An arginine projects from the middle of the first helix of this bacterial BON domain-containing protein, with a pair of phenylalanines on one side and a patch of aliphatic and aromatic side chains on the other. A 94-residue minibinder lays its third and fourth helices across this surface. All structures and binding effects described here come from computation, and none has been measured at the bench.

Target sequence: MLREDFFIQSNVRRILVRSHIDYSELTFGTVRGVVYLQGRLKILGAYSHGASIEDEELGARTLRSLELKIRGIPGVVDIKFQLVNWKKEKGQWTPTEKKE

Starting binder sequence: SQQDKNIAAAFAAANKIFAKVDAAPGDDDLDFDDIEDDAQDLASALAKVKDAPDELYSAVFKLLDKLLKKATNPEFTEKFEAMDDKIVKTFKSQ

The two are predicted to dock like this:
């Protein structure tokens, strides 16, 4: 692991811990300044029985906020989202799974 | 050499924490106060290593990411942030 990638990782970790998300099924890594987020990104307090449009909007806002914060880390070249429960199409975040 | 001994001590401190995390079958079985004490020892060992090898950065990164996944409530996340900050600052001071 490059030394710079380690410090990018430390900033990503700090952002995640403060983002009010369930990161228990989320994996992240940095390779030469490219940040990868993989797995499931769950929004705390948003996913309930009978999930609503408000929960989807909260999740999309959270993902956009994460994207902006991570891009702001010195040395970050790009972000690759490889989530199983969210997809980004035409700049919009939508869930791929409504209920598990 | 002393550098080799310092590197070995840092790996040993990290592996002690790994062993405790791996031995805890559930999230509630992990004693974060005990882990905090071990993280302090790890930070002290890291402070003695000059020009840490890439393998040590990788081991510490893996450890911190594993601990993040165990920090599932506000009390644990606060303790994790303190441990993470101390370890990262120690590397930055190199």
């Amino acid at each position: 692991m490059l030394r710079e990638d380690f410090f990018i990782q430390s900033n990503v970790r700090r952002i995640l811990v403060r983002s009010h998300i369930d990161y228990s099924e989320l994996t992240f890594g940095t390779v030469r300044g490219v940040v990868y987020l993989q797995g499931r990104l769950k929004i705390l307090g948003a996913y309930s029985h009978g999930a609503s449009i408000e929960d989807e909007e909260l999740g999309a806002r959270t993902l956009r906020s994460l994207e902006l914060k991570i891009r702001g880390i010195p040395g970050v070249v790009d972000i690759k989202f490889q989530l199983v429960n969210w997809k980004k199409e035409k700049g919009q975040w939508t869930p791929t799974e409504k209920k598990e | 050499s002393q550098q080799d001994k310092n590197i070995a001590a840092a790996f040993a401190a990290a592996n002690k924490i790994f062993a405790k995390v791996d031995a805890a079958p559930g999230d509630d079985d992990l004693d974060f106060d005990d882990i905090e004490d071990d993280a302090q020892d790890l930070a002290s060992a890291l402070a003695k290593v000059k020009d840490a090898p890439d393998e040590l950065y990788s081991a510490v990164f893996k450890l911190l990411d594993k601990l993040l996944k165990k920090a599932t409530n506000p009390e644990f996340t606060e303790k994790f942030e303190a441990m993470d900050d101390k370890i990262v600052k120690t590397f930055k001071s190199q």

The first design carries L68M in binder helix 3, where the leucine rests against R13, V17, Y23 and F28 of the target. The mutation is predicted to be strongly beneficial, and this design becomes the running best. Methionine keeps those partners and also reaches target L16, while binder D54 picks up contacts with the target's M1 and L2. A longer, unbranched side chain probably fits further into this hydrophobic patch.

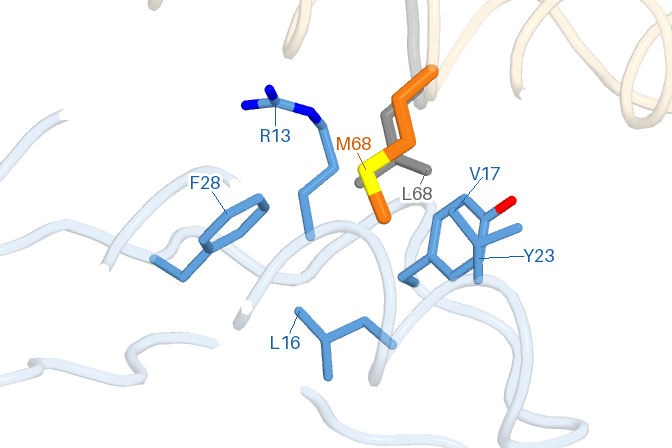
L68M among target R13, L16, V17, Y23 and F28, with the old side chain in gray, the new one in orange and the target's residues in blue. Dashes in these pictures mark polar contacts in a single prediction; the text counts only contacts that most of the models share.

Next comes Y57L/K69L, both in helix 3. Binder Y57 hydrogen-bonds to target R3 and lies against R3 and F6, while K69 hydrogen-bonds to the backbone of target L26. The pair is computed to be highly unfavorable and is dropped. L57 keeps the packing without the hydrogen bond, L69 only grazes target Y23 and S24, and binder D54 and S58 lose their bonds to target M1. Removing polar links at both ends of the helix is a likely cause, though this design cannot apportion the blame.

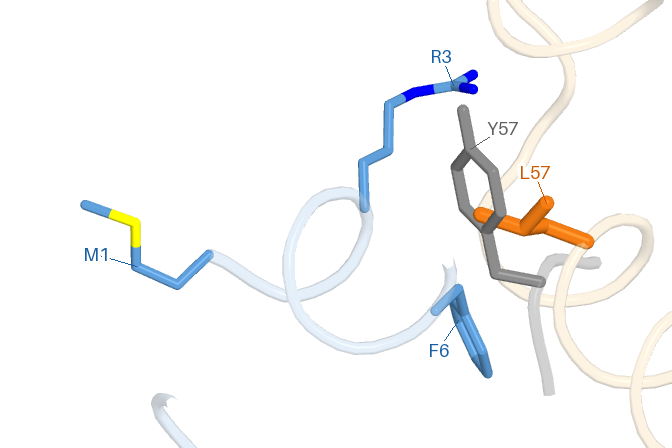
Y57L beside target M1, R3 and F6.

In helix 4, D84E lengthens an aspartate that forms a salt bridge with target R13. The prediction is deleterious, so the aspartate stays. Glutamate makes the same bridge, and binder D54 loses touch with target L2. The extra methylene may add flexibility for no return, but the contacts offer no clear explanation.

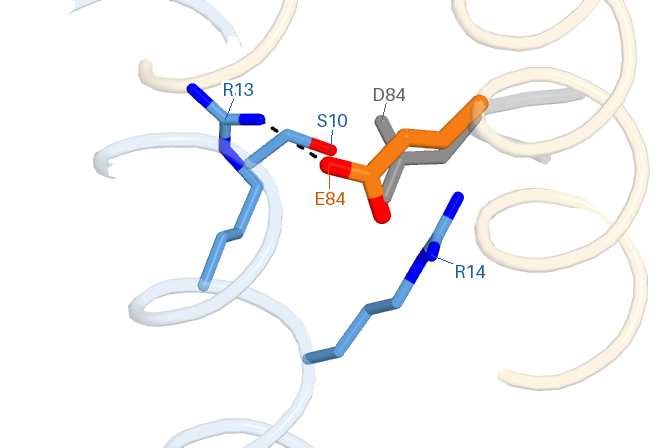
D84E with target S10, R13 and R14.

D65T replaces a helix 3 aspartate that hydrogen-bonds to target Q9, pairs with R13 and touches F28. It is computed to be favorable and joins L68M in the running best. Threonine retains only the F28 contact, so the design improves while giving up polar interactions. One reading is that a carboxylate is costly to desolvate beside an aromatic ring, where threonine can offer a methyl group.

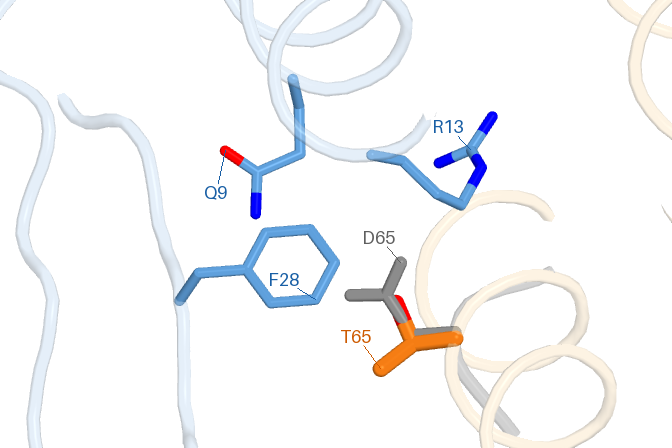
D65T near target Q9, R13 and F28.

With T65 in place, D84E is tried again, once more altering an acid paired with target R13. This design is also computed to be unfavorable and is set aside. E84 keeps the bridge and lies along the arginine, and binder T65 gains a hydrogen bond to it, but binder V88 loses target F6. Crowding around R13 may cost some of the neighboring hydrophobic fit.

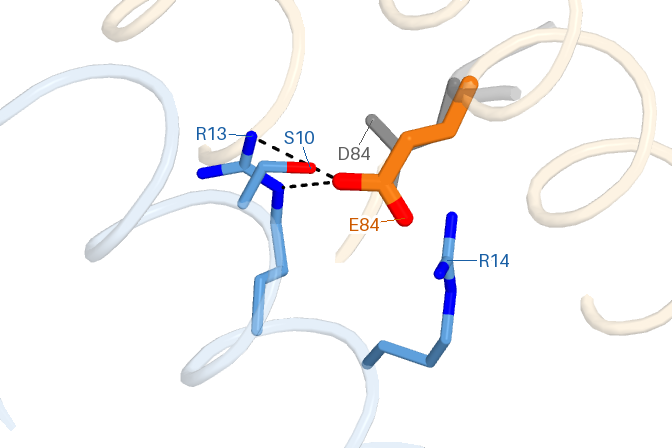
D84E in the T65 background, with target S10, R13 and R14.

S58I puts a branched hydrocarbon in place of a helix 3 serine that hydrogen-bonds to the backbone of target M1. The effect is predicted to be neutral, leaving the running best unchanged. Isoleucine finds no stable partner, and the backbone bond between binder D54 and M1 also disappears. These links to the tip of the target chain seem to contribute little.

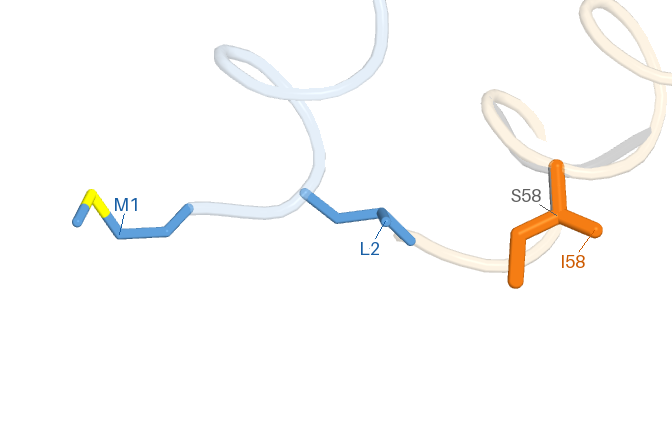
S58I next to target M1 and L2.

Binder F61, in helix 3, sits against target M1, F6 and Q9. Changing it with F61H is computed to make no appreciable difference, and phenylalanine is kept. Histidine preserves that packing, touches target F28 and hydrogen-bonds to Q9 and R13. The new bonds may only repay the cost of burying a more polar ring.

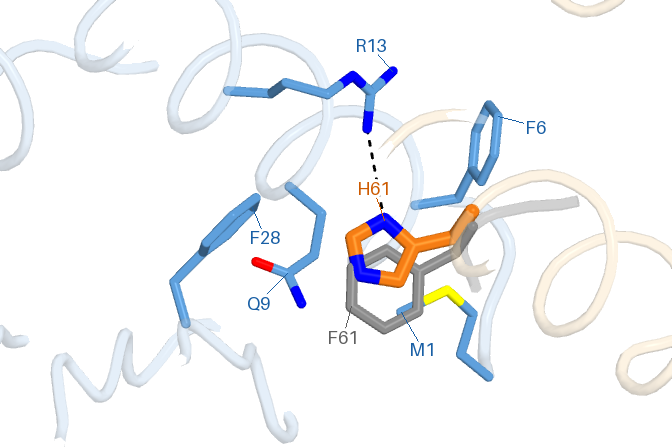
F61H with target M1, F6, Q9, R13 and F28.

K69S shortens the binder lysine that reaches the backbone of target L26. It is predicted to be deleterious and is not retained. Serine has no lasting contact with the target, and binder V88 slips off F6, although F80 regains V17. Lysine's length and terminal amine are probably needed to reach the target strand, which fits the loss of the same bond with leucine.

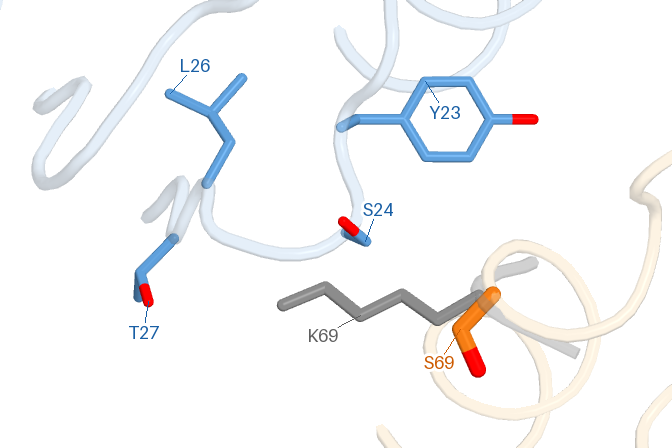
K69S facing target Y23, S24, L26 and T27.

The next design, V88D, introduces a charge into helix 4, where the valine nestles against target F6, F7 and S10. The result is computed to be unfavorable, and valine remains. Aspartate hydrogen-bonds to S10 and still touches F7, but loses F6. A bond to serine is probably poor compensation for placing a carboxylate against the phenylalanine pair.

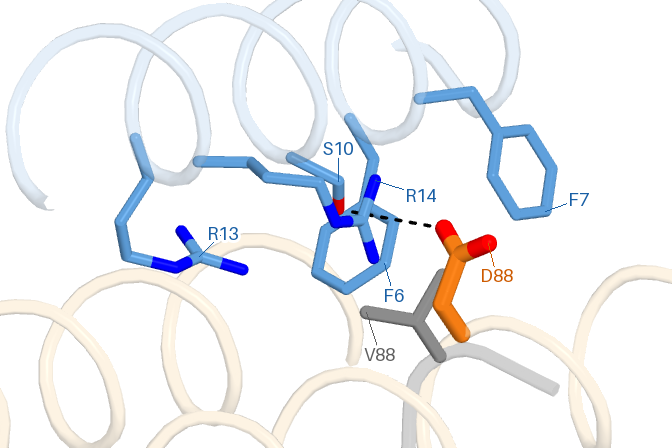
V88D with target F6, F7, S10, R13 and R14.

S58A removes the binder hydroxyl that bonds to the backbone of target M1. A neutral effect is predicted, and the running best stands. Alanine just brushes M1, and the rest of the interface holds. As with isoleucine, the serine's hydrogen bond appears dispensable.

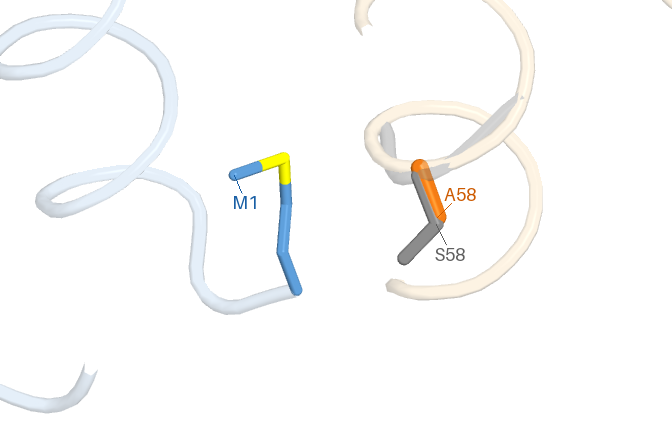
S58A beside target M1.

M68A trims the binder methionine that spans target R13, L16, V17, Y23 and F28. The mutation is predicted to be deleterious and is discarded. Alanine touches R13 and bonds to Y23 through its backbone, but its methyl group reaches none of the hydrophobic side chains. Binder F61 and K69 gain contacts with F28 and Y23 respectively, apparently too little to make up for the vacated space.

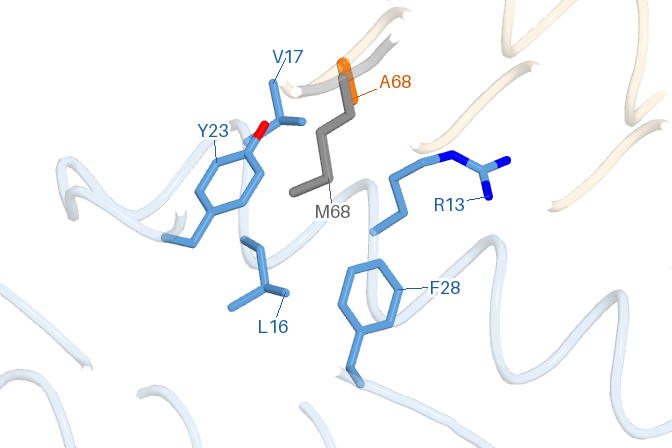
M68A among target R13, L16, V17, Y23 and F28.

M68L returns the starting leucine to the same patch, replacing the methionine now that T65 is present. This is computed to be unfavorable, so M68 stays. Leucine meets target R13, Y23 and F28 but misses L16 and V17. Both leucine and alanine fall short of L16, suggesting that reach matters here as well as hydrophobicity.

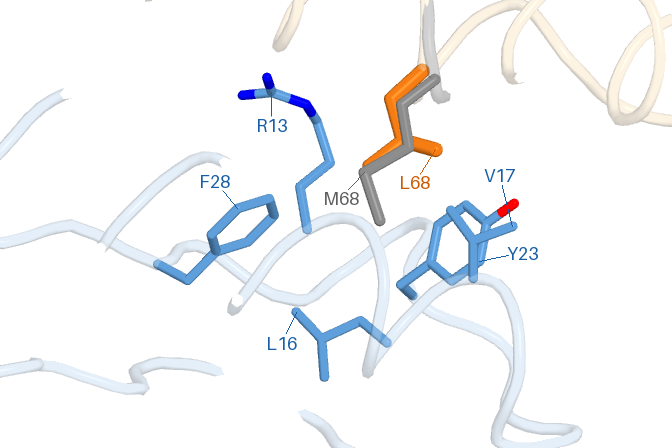
M68L among target R13, L16, V17, Y23 and F28.

D27E/F61D combines a change at a binder loop residue that has no steady target contact with replacement of the ring lying on target M1, F6 and Q9. Together they are predicted to be beneficial, and both enter the running best alongside L68M and D65T. E27 remains away from the target. D61 keeps the phenylalanine's partners and adds a salt bridge to R13, while binder F80 shifts from R13 to V17. The bridge is a plausible source of the gain, since it supplies a charge that histidine did not, but neither mutation is tested alone.

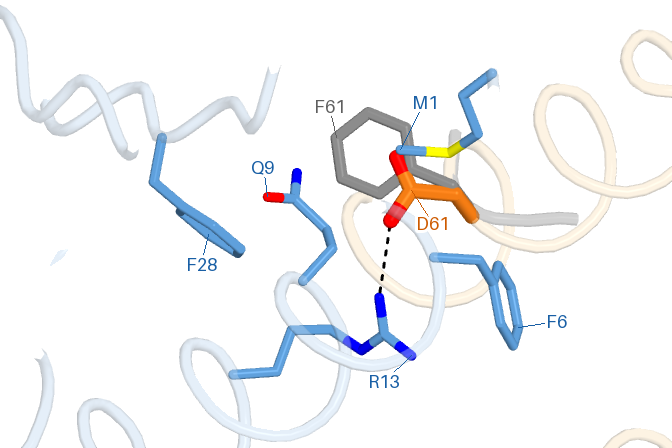
F61D with target M1, F6, Q9, R13 and F28.

Near the end of helix 4, K92Y replaces a lysine that leans on target F7 and bonds to R3 through its backbone. The change is computed to be neutral and is not adopted. Tyrosine keeps both interactions and adds packing against R3. However, binder Y57 and F91 lose their hydrogen bonds to R3 and V88 loses F7, so the ring may be trading one set of contacts for another.

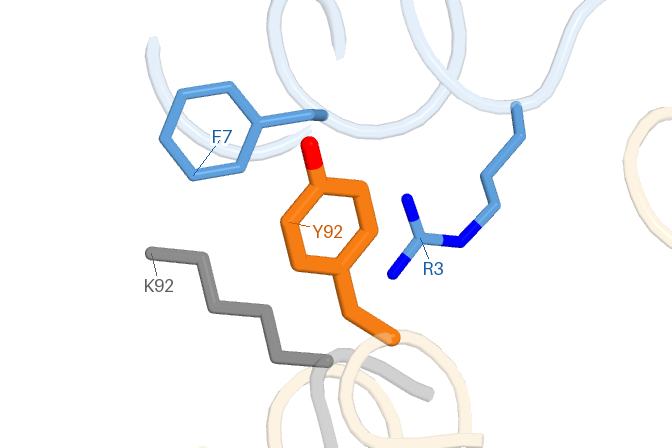
K92Y against target R3 and F7.

T77K/D84E alters two positions in helix 4: a threonine that scarcely reaches target V17, and the aspartate paired with R13. Their combined effect is predicted to be neutral, and neither is carried forward. K77 packs against V17 and hydrogen-bonds to its backbone. E84 keeps its bridge, lies against target S10 and R13 and bonds to S10, but binder V88 loses F6 and S10. The gains and losses may cancel.

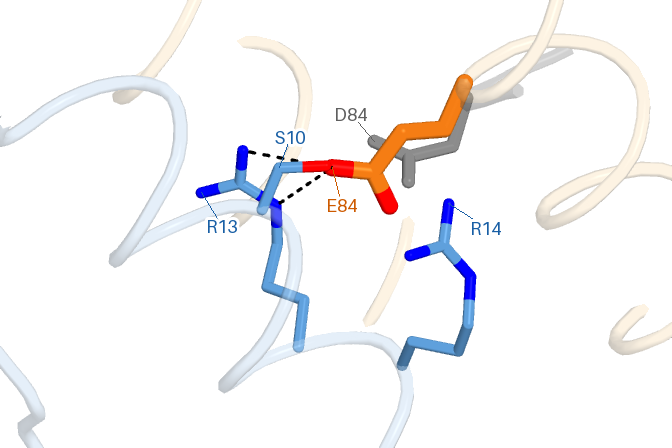
D84E, from the T77K/D84E design, with target S10, R13 and R14.

P25A/I35V changes a binder loop and helix 2, at residues with no persistent target contact. No real change is computed, so the running best is kept. Neither new residue reaches the target, although binder D61 gains a hydrogen bond to Q9. The modelled fold seems to tolerate this pair of substitutions.

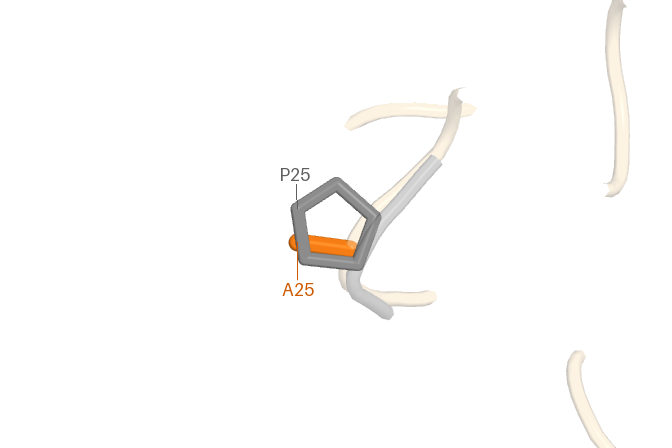
P25A, with no target residue close enough to be drawn.

E81L takes away a helix 4 glutamate that rests on target V17 and forms a salt bridge with R18. The mutation is predicted to be neutral and is left out. Leucine lies against target R14 and V17 and bonds to R14 through its backbone. Added nonpolar contact may offset the lost bridge, or the bridge may be worth little at this edge of the site.

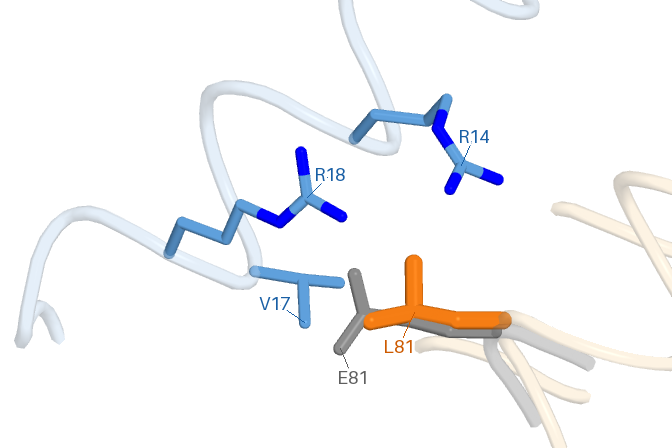
E81L near target R14, V17 and R18.

S58D places an acid at the binder serine that bonds to the backbone of target M1. Once computed, the effect is neutral, and serine is retained. Aspartate keeps the bond and packs against M1 as well. With isoleucine, alanine and aspartate all matching serine, this position appears largely indifferent to side-chain chemistry.

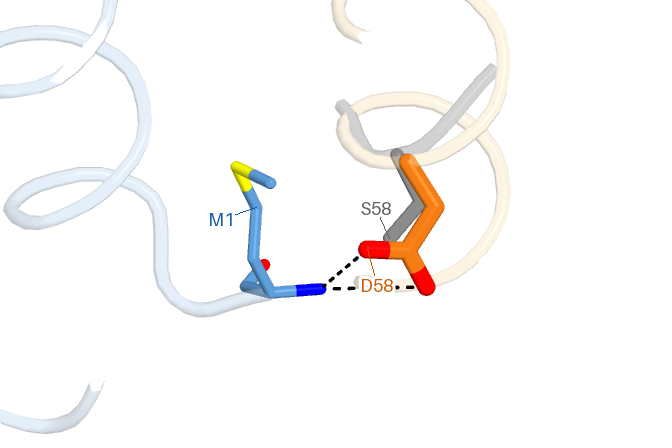
S58D beside target M1.

D84E is now made alone in the D27E/F61D background, where the aspartate still pairs with target R13. Here it is predicted to be neutral, and D84 stays. As in the T77K/D84E design, glutamate keeps the bridge and bonds to target S10, while binder V88 loses F6 and S10. That S10 bond is absent from the two earlier designs in which glutamate was unfavorable, and it may help explain why the longer acid is tolerated here.

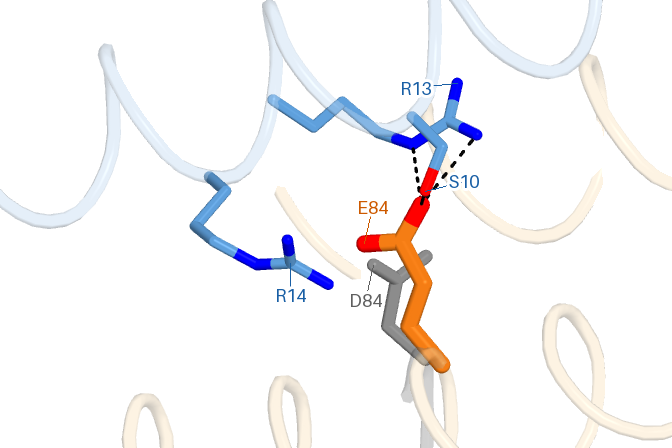
D84E in the D27E/F61D background, with target S10, R13 and R14.

The best design overall is D27E/F61D/D65T/L68M. It is computed to be far more favorable than the starting binder, and its interface is predicted with confidence.

Final binder sequence: SQQDKNIAAAFAAANKIFAKVDAAPGEDDLDFDDIEDDAQDLASALAKVKDAPDELYSAVDKLLTKLMKKATNPEFTEKFEAMDDKIVKTFKSQ

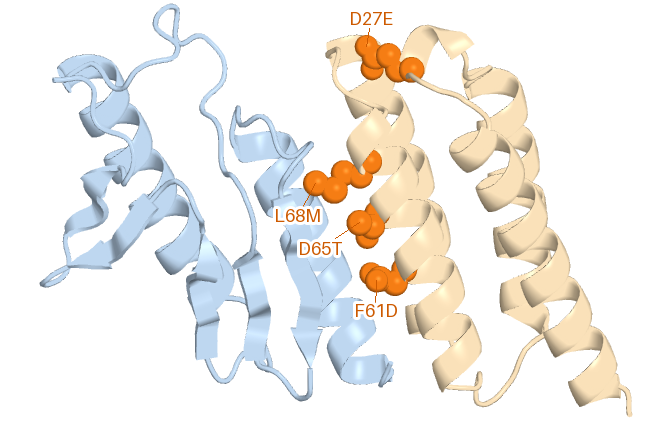
The whole final complex, with the target in pale blue, the binder in pale orange and the side chains that differ from the start as orange spheres.

The predictions favor a binder that combines hydrophobic fit on both sides of target R13 with well-placed acids around it. The clearest preference is at binder position 68, where methionine reaches across target L16, V17, Y23 and F28, and both leucine and alanine do worse. Beside it, threonine at 65 is preferred to aspartate against F28. R13 pairs with aspartates at binder positions 61 and 84, although the evidence for D61 comes only in combination with D27E. Glutamate at 84 is at best neutral.

On the other side, the target's F6 and F7 are covered by binder Y57, V60, V88 and F91, and the predictions favor valine over an acid at 88. They also favor keeping lysine at 69 to reach the backbone of target L26. Keeping Y57 is prudent, though its replacement is seen only together with K69L. Binder V60, L64, F80, F91 and D85, which pairs with target R14, all sit in the modelled interface but are never varied. Positions 58, 81 and 92 accept the substitutions tried without predicted gain. The changes to avoid are shortening 68 or 69, placing a carboxylate against the aromatic residues at 65 or 88, and combining Y57L with K69L.